Target, the small CPxCG-related zinc finger protein from Halobacteria: MRCPNCGAPTVVFTIPEAVLDAMPETRPGAALCTRCLTVTPVDEPPDETPDWTAVHETFPTDDEAAATVGALLALVDSLALYRSEIEEIARHAESLGVDVMLVLDRLAADDGVDPHFDIDRRRAQLEQLLE

Starting design, a 71-residue minibinder: NEGYFHIDTEDYARHFGIPEEVMIAIVIFIMETLERRLIAMGLSREERVRARDRFRRELKEFLNALVRAIN

In silico complex, binder last:
Amino acid sequence: MRCPNCGAPTVVFTIPEAVLDAMPETRPGAALCTRCLTVTPVDEPPDETPDWTAVHETFPTDDEAAATVGALLALVDSLALYRSEIEEIARHAESLGVDVMLVLDRLAADDGVDPHFDIDRRRAQLEQLLE
Amino acid sequence: NEGYFHIDTEDYARHFGIPEEVMIAIVIFIMETLERRLIAMGLSREERVRARDRFRRELKEFLNALVRAIN
Repeated sequence: MRCPNCGAPTVVFTIPEAVLDAMPETRPGAALCTRCLTVTPVDEPPDETPDWTAVHETFPTDDEAAATVGALLALVDSLALYRSEIEEIARHAESLGVDVMLVLDRLAADDGVDPHFDIDRRRAQLEQLLE
Repeated sequence: NEGYFHIDTEDYARHFGIPEEVMIAIVIFIMETLERRLIAMGLSREERVRARDRFRRELKEFLNALVRAIN
């Protein structure tokens, strides 16, 4: 599946049941763009675990952890609108052992990633939210 | 099928002539106030999610109407 914003390859994944209720859409899957990080709802995600290293070399490898970060990336540009959902999803990722701030730092530093949103600004706002 | 529902707080802040930080604070206050009211009404988590989604769409329509009114 190709990104509707920039045409780059996407990682298609199942949204973890633990955070599905926090998502604004009731669709079972999503596609994370490996370049611009745009996340798009998907009706029929594949059963197979995707290759998360297609997003970033050091992206979380545990499927639930990685997919939770994918769900976070779906909403983080709209932090003001989805503050409660973002906090819940981010804390779930942390409960799975993910350092959310470090993941965002690594994405921001990678020349192969060109986010559709101001990732540094949203990272700072998210850090304030999670304090 | 394109993306998740969103609003552009920077764009609204620009139209209203206020800092984006102020626009963000206003939207956060609105959404937190809504959630507190929904909890006080005894709504289930699922019912509150649906109510927030519906309200977000109405909020965007309201903000767009305000932008038109000041132009």

The site has two largely nonpolar patches. Tyr4, in the binder's N-terminal loop, sits in a pocket formed by target Met23, Pro24, Glu25, Val39, Thr40, Pro41 and Ala74. Binder Phe5 and Ile7, with Ile24, Val27 and Ile28 of helix 2, gather around target Ala80 and Leu81. Salt bridges flank these patches: binder glutamates meet target Arg83, Arg121 and Arg122, while arginines on binder helix 3 meet target Glu85 and Glu88.

All structures here come from modelling, and the effects on binding are predicted from them, not measured. Each mutant is built on and compared with the template, meaning the best design so far.

The first mutant combines E2R, H6R and T9G, and is expected to be a far weaker binder. In the template, loop residues Glu2 and His6 and helix 1 residue Thr9 only graze the target, His6 doing so at Ser78 and Leu81. The mutant cannot be placed reliably, which such light contacts do not explain. Glycine may loosen the helix, or the arginines may be poorly accommodated. The starting design remains the template.

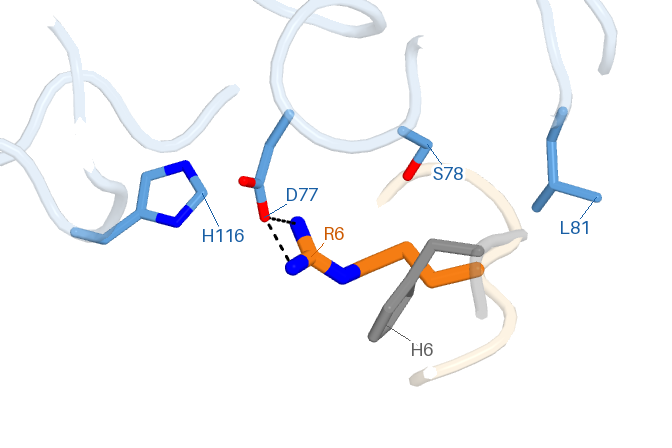
H6R beside target Asp77, Ser78, Leu81 and His116, with the old side chain gray, the new one orange and target residues blue. Throughout, dashed lines are the polar contacts of just the one model drawn; the text goes by what most predictions agree on, which may be fewer bonds.

R56H, on helix 3, leaves predicted affinity about the same. Arg56 lies against target Leu81 and Tyr82, hydrogen-bonds to the Leu81 backbone and pairs with Glu85. Histidine keeps the packing but neither polar interaction, and binder Val27 loses touch with Leu81. This suggests that covering the surface matters more here than supplying a charge. The template keeps Arg56.

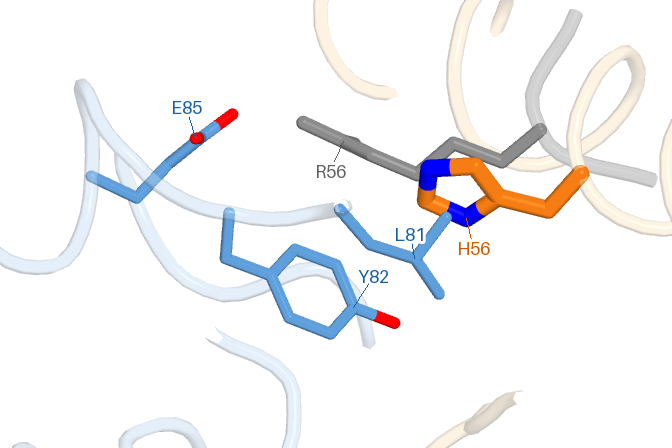
R56H with target Leu81, Tyr82 and Glu85.

With F5Y, predicted affinity falls. Phe5 rests on target Leu81 and makes a backbone hydrogen bond to Tyr82. Tyrosine preserves the bond but loses the Leu81 contact. The only chemical difference is a hydroxyl, so the longer, more polar side chain probably fits less well beside the leucine.

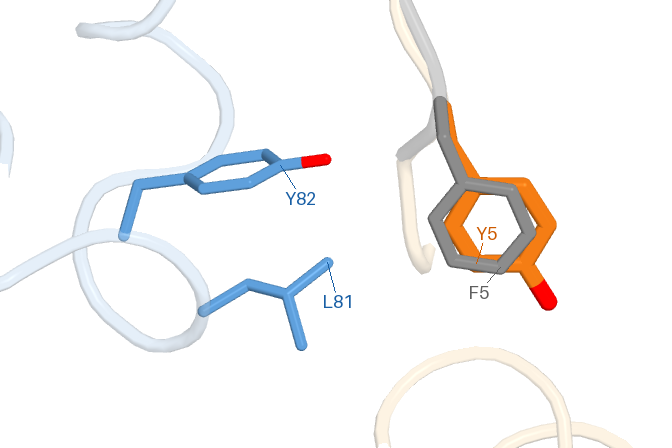
F5Y next to target Leu81 and Tyr82.

Y4F, D53N and A69L together make no appreciable difference to predicted affinity. Phe4 keeps all of the tyrosine's pocket contacts and also reaches target Ala30. On helix 3, Asn53 leans on target Pro24 as the aspartate does, and position 69 has no lasting contact in either form. The hydroxyl of Tyr4 looks dispensable, although effects could cancel in a combined mutant. None of these mutations is kept.

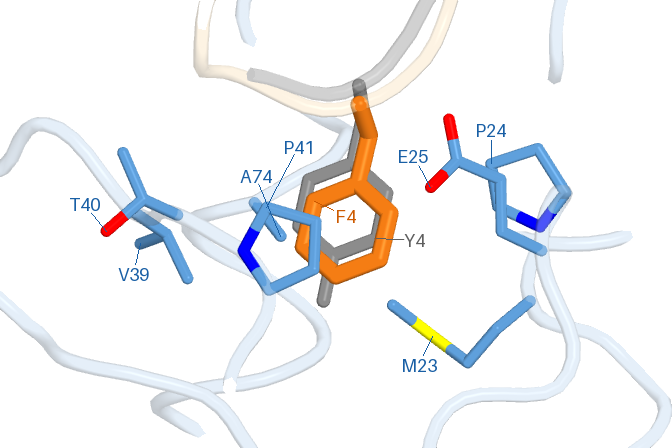
Y4F among target Met23, Pro24, Glu25, Val39, Thr40, Pro41 and Ala74.

F5P is expected to hurt. The backbone hydrogen bond to target Tyr82 survives, but proline lies against Pro24 and Glu25 instead of Leu81. A new salt bridge from binder Arg57 to target Glu25 does not make up the difference. As with tyrosine, the predicted loss accompanies a departure from Leu81, and proline may also restrict the loop's shape.

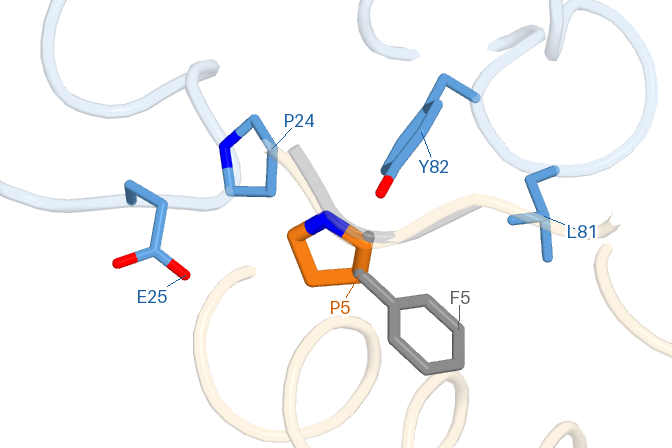
F5P with target Pro24, Glu25, Leu81 and Tyr82.

Combining E2D, F5W and I28R gives a large predicted loss. No dependable complex emerges, so only the old contacts offer clues. Tryptophan may be too bulky for the place Phe5 occupies by target Leu81. Ile28 covers target Ala80 and Arg83, where an arginine would bring like charges together. E2D shortens a peripheral side chain and seems milder, but the effects cannot be separated.

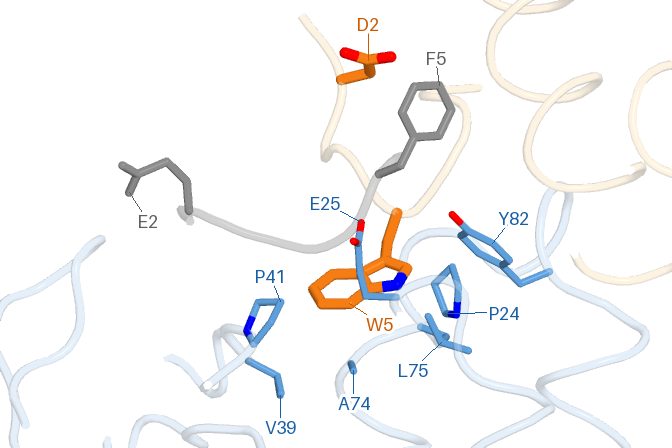
F5W and E2D laid onto the template's pose, near target Pro24, Glu25, Val39, Pro41, Ala74, Leu75 and Tyr82.

For the mutant carrying Y4R, I7V and E32P, predicted affinity is much lower. Its position on the target is uncertain, and each mutation has a plausible cost. Arginine puts a charge where Tyr4 fills a mostly nonpolar pocket, and valine shortens the loop side chain that reaches target Leu81. Proline removes the Glu32 salt bridge to target Arg83 and may distort helix 2.

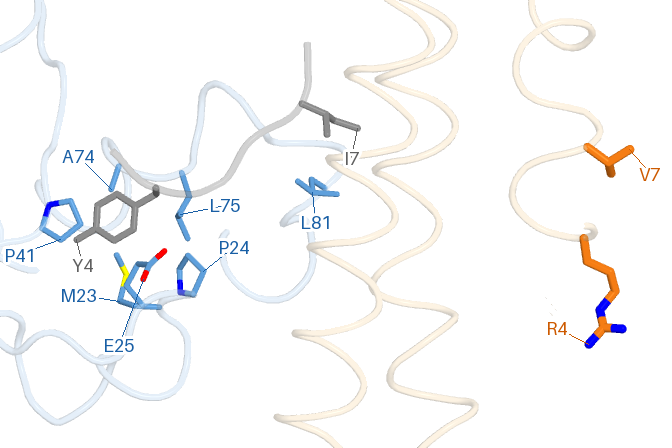
Y4R and I7V overlaid on the template's pose, with target Met23, Pro24, Glu25, Pro41, Ala74, Leu75 and Leu81.

Y4L alone is expected to hurt badly. Tyrosine spans the pocket from target Met23 to Pro41 and Ala74, whereas with leucine the binder has no convincing placement. Since leucine is hydrophobic too, nonpolar character alone appears insufficient. The pocket probably needs the reach and flat face of an aromatic ring, consistent with the earlier tolerance of phenylalanine.

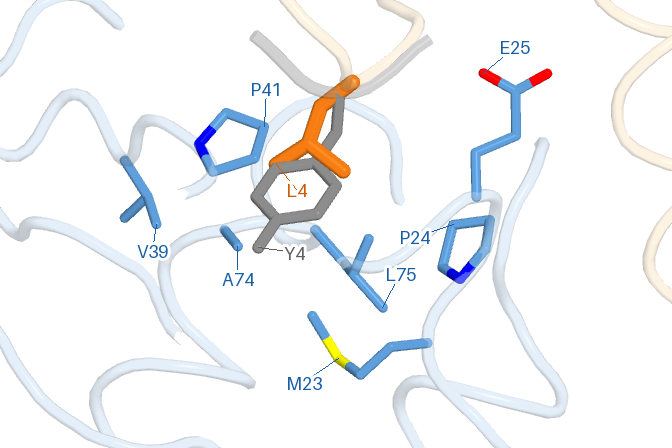
Y4L amid target Met23, Pro24, Glu25, Val39, Pro41, Ala74 and Leu75.

When Y4M, E20Y and V27W are made together, predicted affinity falls steeply. The modelled complex is too uncertain to read new contacts from. Methionine takes the ring out of the pocket, tyrosine removes the helix 2 charge that pairs with target Arg121 and Arg122, and tryptophan may crowd target Ala80 and Leu81. Given Y4L, losing the ring could be enough, though this mutant does not isolate it.

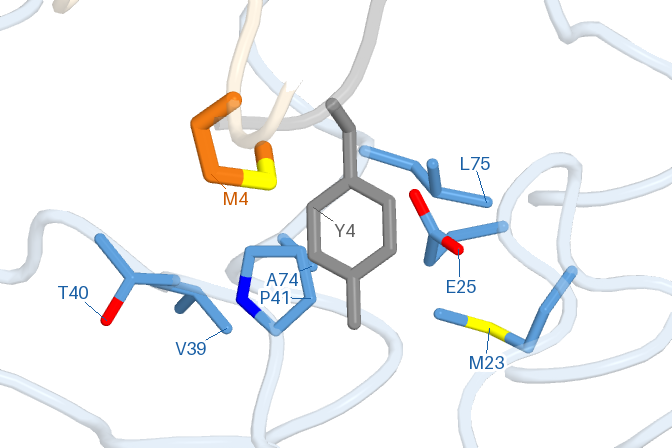
Y4M with target Met23, Glu25, Val39, Thr40, Pro41, Ala74 and Leu75.

The mutant with E2G, V27I and L34F is expected to be a stronger binder. Gly2 brushes target Thr40 and Pro41 much as the glutamate does. Ile27 sits on target Ala80, where valine touches both Ala80 and Leu81, and position 34 on helix 2 makes no consistent target contact before or after. These contacts do not explain the gain. A freer loop or better packing within the binder might, but no single mutation can be credited. All three enter the template.

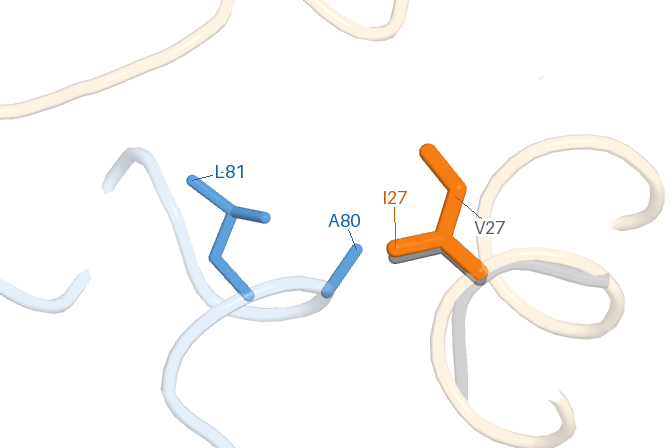
V27I beside target Ala80 and Leu81.

Y4F, now on its own, leaves predicted affinity essentially level. Phenylalanine holds on to target Met23, Pro24, Val39, Pro41 and Ala74, trading a contact with Glu25 for one with Thr40. This isolates the hydroxyl and supports the view that the ring does the work. Tyr4 stays.

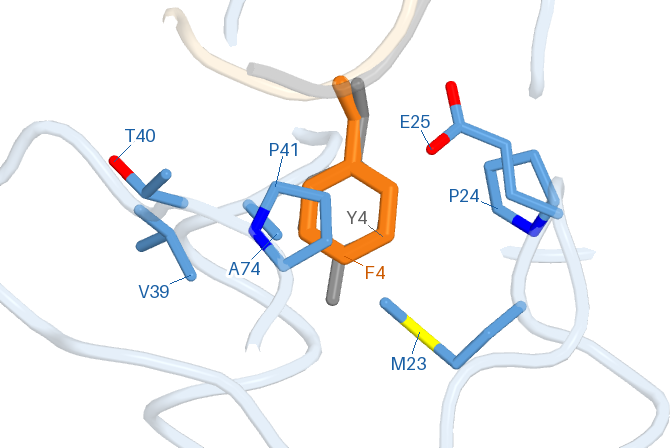
Y4F surrounded by target Met23, Pro24, Glu25, Val39, Thr40, Pro41 and Ala74.

I27Y brings a large predicted loss. Ile27 lies against target Ala80, and with tyrosine the binder no longer settles into a credible complex. Packing against an alanine brings helix 2 close to the target, probably leaving room for valine or isoleucine but not a large ring. The earlier mutant containing V27W fits that reading.

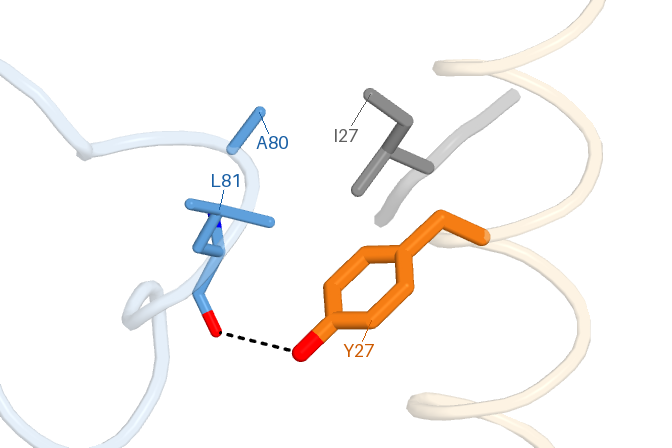
I27Y next to target Ala80 and Leu81.

G2A is expected neither to help nor to hurt. Glycine skims target Thr40 and Pro41, while alanine rests against target Pro4. This small contact at the edge of the site seems to add little, and glycine's extra flexibility does not look essential either. The template retains Gly2.

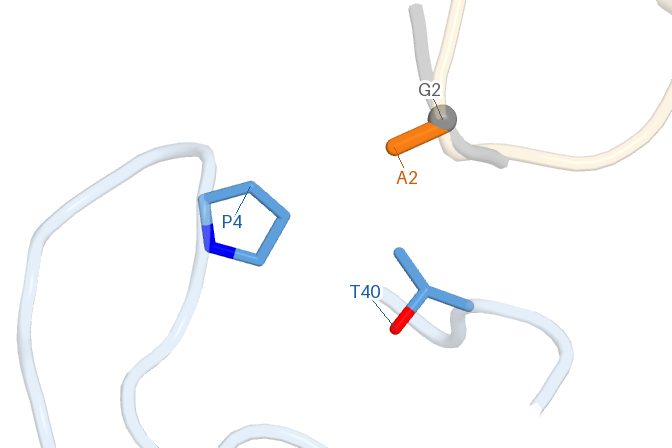
G2A with target Pro4 and Thr40.

With F5V, predicted affinity rises. Valine keeps both the packing against target Leu81 and the backbone hydrogen bond to Tyr82. The new contacts appear nearby: binder His6 hydrogen-bonds to target Asp77, Ile7 makes a backbone hydrogen bond to target Ser78, and Glu10 packs against target Arg121. A compact, beta-branched residue favors an extended backbone and may let the loop lie closer to the target. Unlike tyrosine and proline, it also stays on Leu81. This mutant becomes the template.

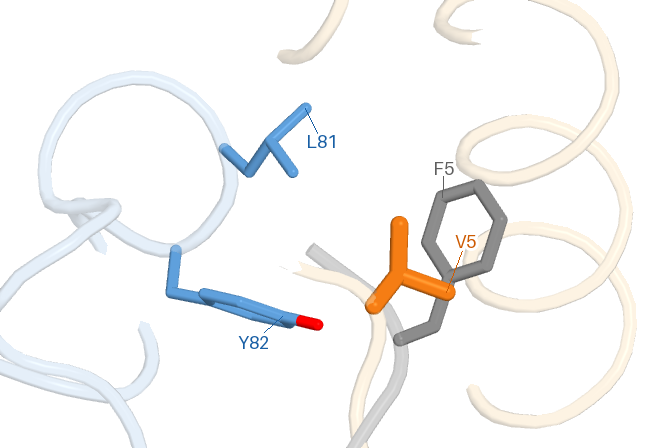
F5V beside target Leu81 and Tyr82.

R45L, D53M and L59W, all on helix 3, give a mutant that is expected to be a weaker binder. Arg45 lies against target Asp21 and pairs with Glu88, whereas leucine hardly reaches Asp21. Met53 keeps the contact with target Pro24 and removes a negative charge near Glu25, and Trp59 loses a faint contact with target Leu81. Elsewhere, binder Ile27 leaves Leu81 and Arg57 loses its salt bridge to Glu25. The lost charge pairs and packing may outweigh any relief of repulsion, though the individual shares are unknown. The template is unchanged.

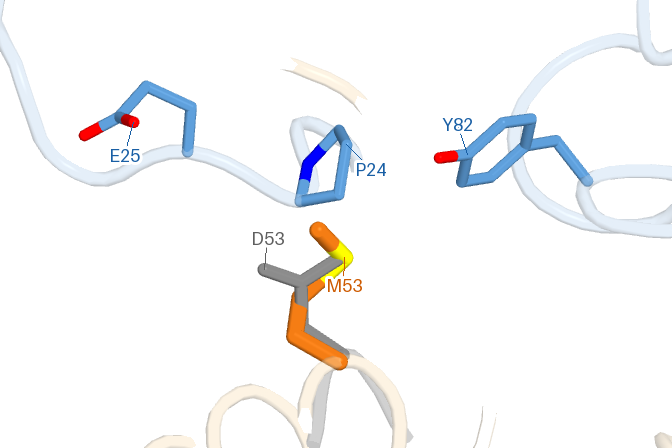
D53M with target Pro24, Glu25 and Tyr82.

After R57K, predicted affinity is about where it was. Arg57 on helix 3 forms a salt bridge with target Glu25, which lysine only just touches despite carrying the same charge. The bridge appears to be worth little, or a new hydrogen bond from binder Asp53 to the Glu25 backbone compensates. Arg57 is retained.

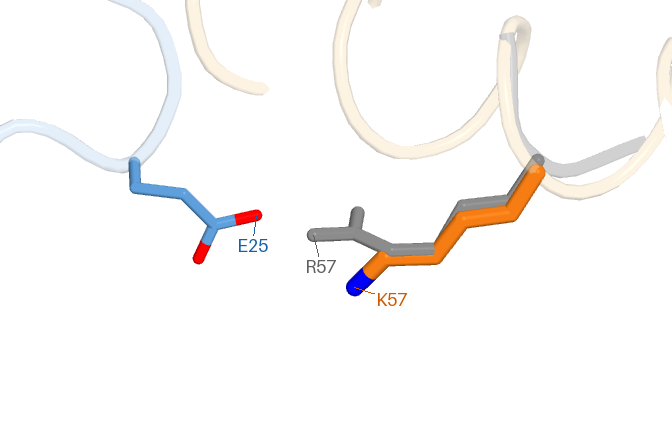
R57K near target Glu25.

E20Q yields neither a predicted gain nor a loss. Glu20 on helix 2 packs against target Arg121, pairs with both Arg121 and Arg122, and hydrogen-bonds to Gln125. Neutral glutamine makes only a hydrogen bond to Arg121, and binder Val5 and Thr9 lose their contacts with target Leu81 and Arg122, respectively. However, binder Glu10 picks up a salt bridge to Arg122 and is no longer close to the like charge of target Asp118. One acid may be covering for the other. The mutation is not carried forward.

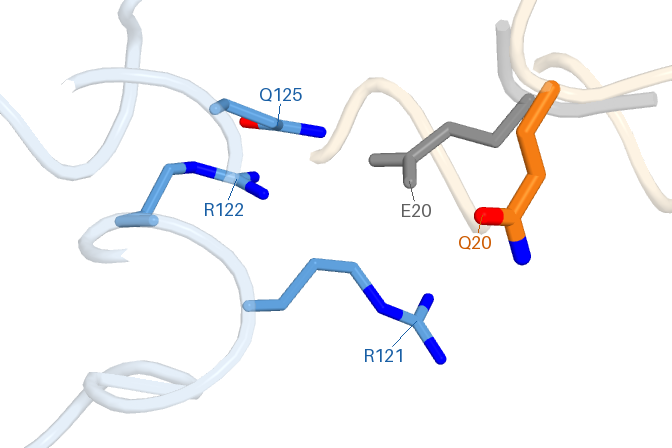
E20Q facing target Arg121, Arg122 and Gln125.

M31T, on helix 2, is expected to bind about as well as the template. Met31 rests on target Leu81, while the shorter threonine only grazes Ala80 and Leu81. Binder Ile27 also leaves Leu81, and Arg52 loses its salt bridge to target Glu85. Meanwhile, binder Arg45 switches from target Glu88 to Asp21 and the Leu20 backbone, and Val49 meets target Thr26. The rearranged contacts seem to balance the lost ones, and Met31 stays.

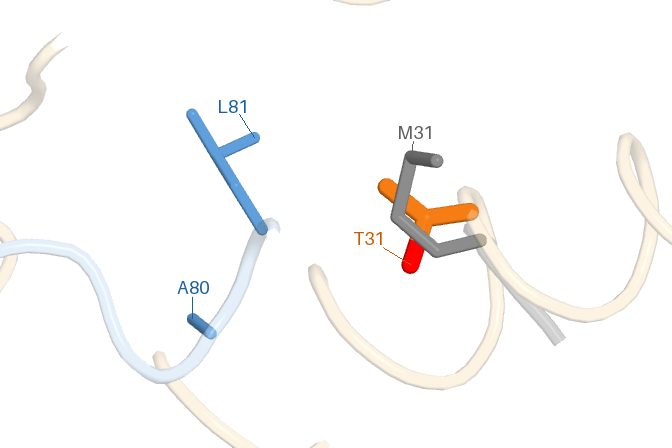
M31T beside target Ala80 and Leu81.

The best design carries E2G, F5V, V27I and L34F. Its interface is modelled with confidence, and its predicted affinity is far higher than that of the starting design.

Final design: NGGYVHIDTEDYARHFGIPEEVMIAIIIFIMETFERRLIAMGLSREERVRARDRFRRELKEFLNALVRAIN

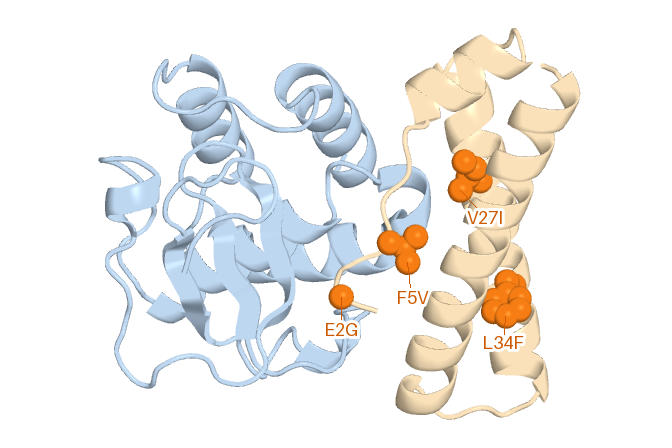
The final complex, with the target pale blue, the binder pale orange and side chains that differ from the start as orange spheres.

Against this target, the predictions favor a binder anchored by its N-terminal loop. Position 4 needs an aromatic ring, tyrosine or phenylalanine, in the pocket around target Met23, Pro24, Val39, Pro41 and Ala74. Position 5 does best with a compact valine that stays on target Leu81 while the loop hydrogen-bonds to Asp77, Ser78 and Tyr82. On helix 2, the favored design covers target Ala80 and Leu81 with medium-sized aliphatic side chains at positions 24, 27 and 28.

Around this core, the modelled interface has complementary charges: acids at binder positions 10, 20 and 32 face target arginines, and bases at 45, 52, 56 and 57 face target glutamates. Individual salt bridges at 20, 56 and 57 can go at little predicted cost, though the helix 3 mutant that loses those at 45 and 57 together fares worse. The predictions argue against a nonaromatic residue at 4, tyrosine or proline at 5 and a large ring at 27. Tryptophan at 5, a positive charge at 28, and glycine or proline within the helices are also suspect, but only on the evidence of combined mutants.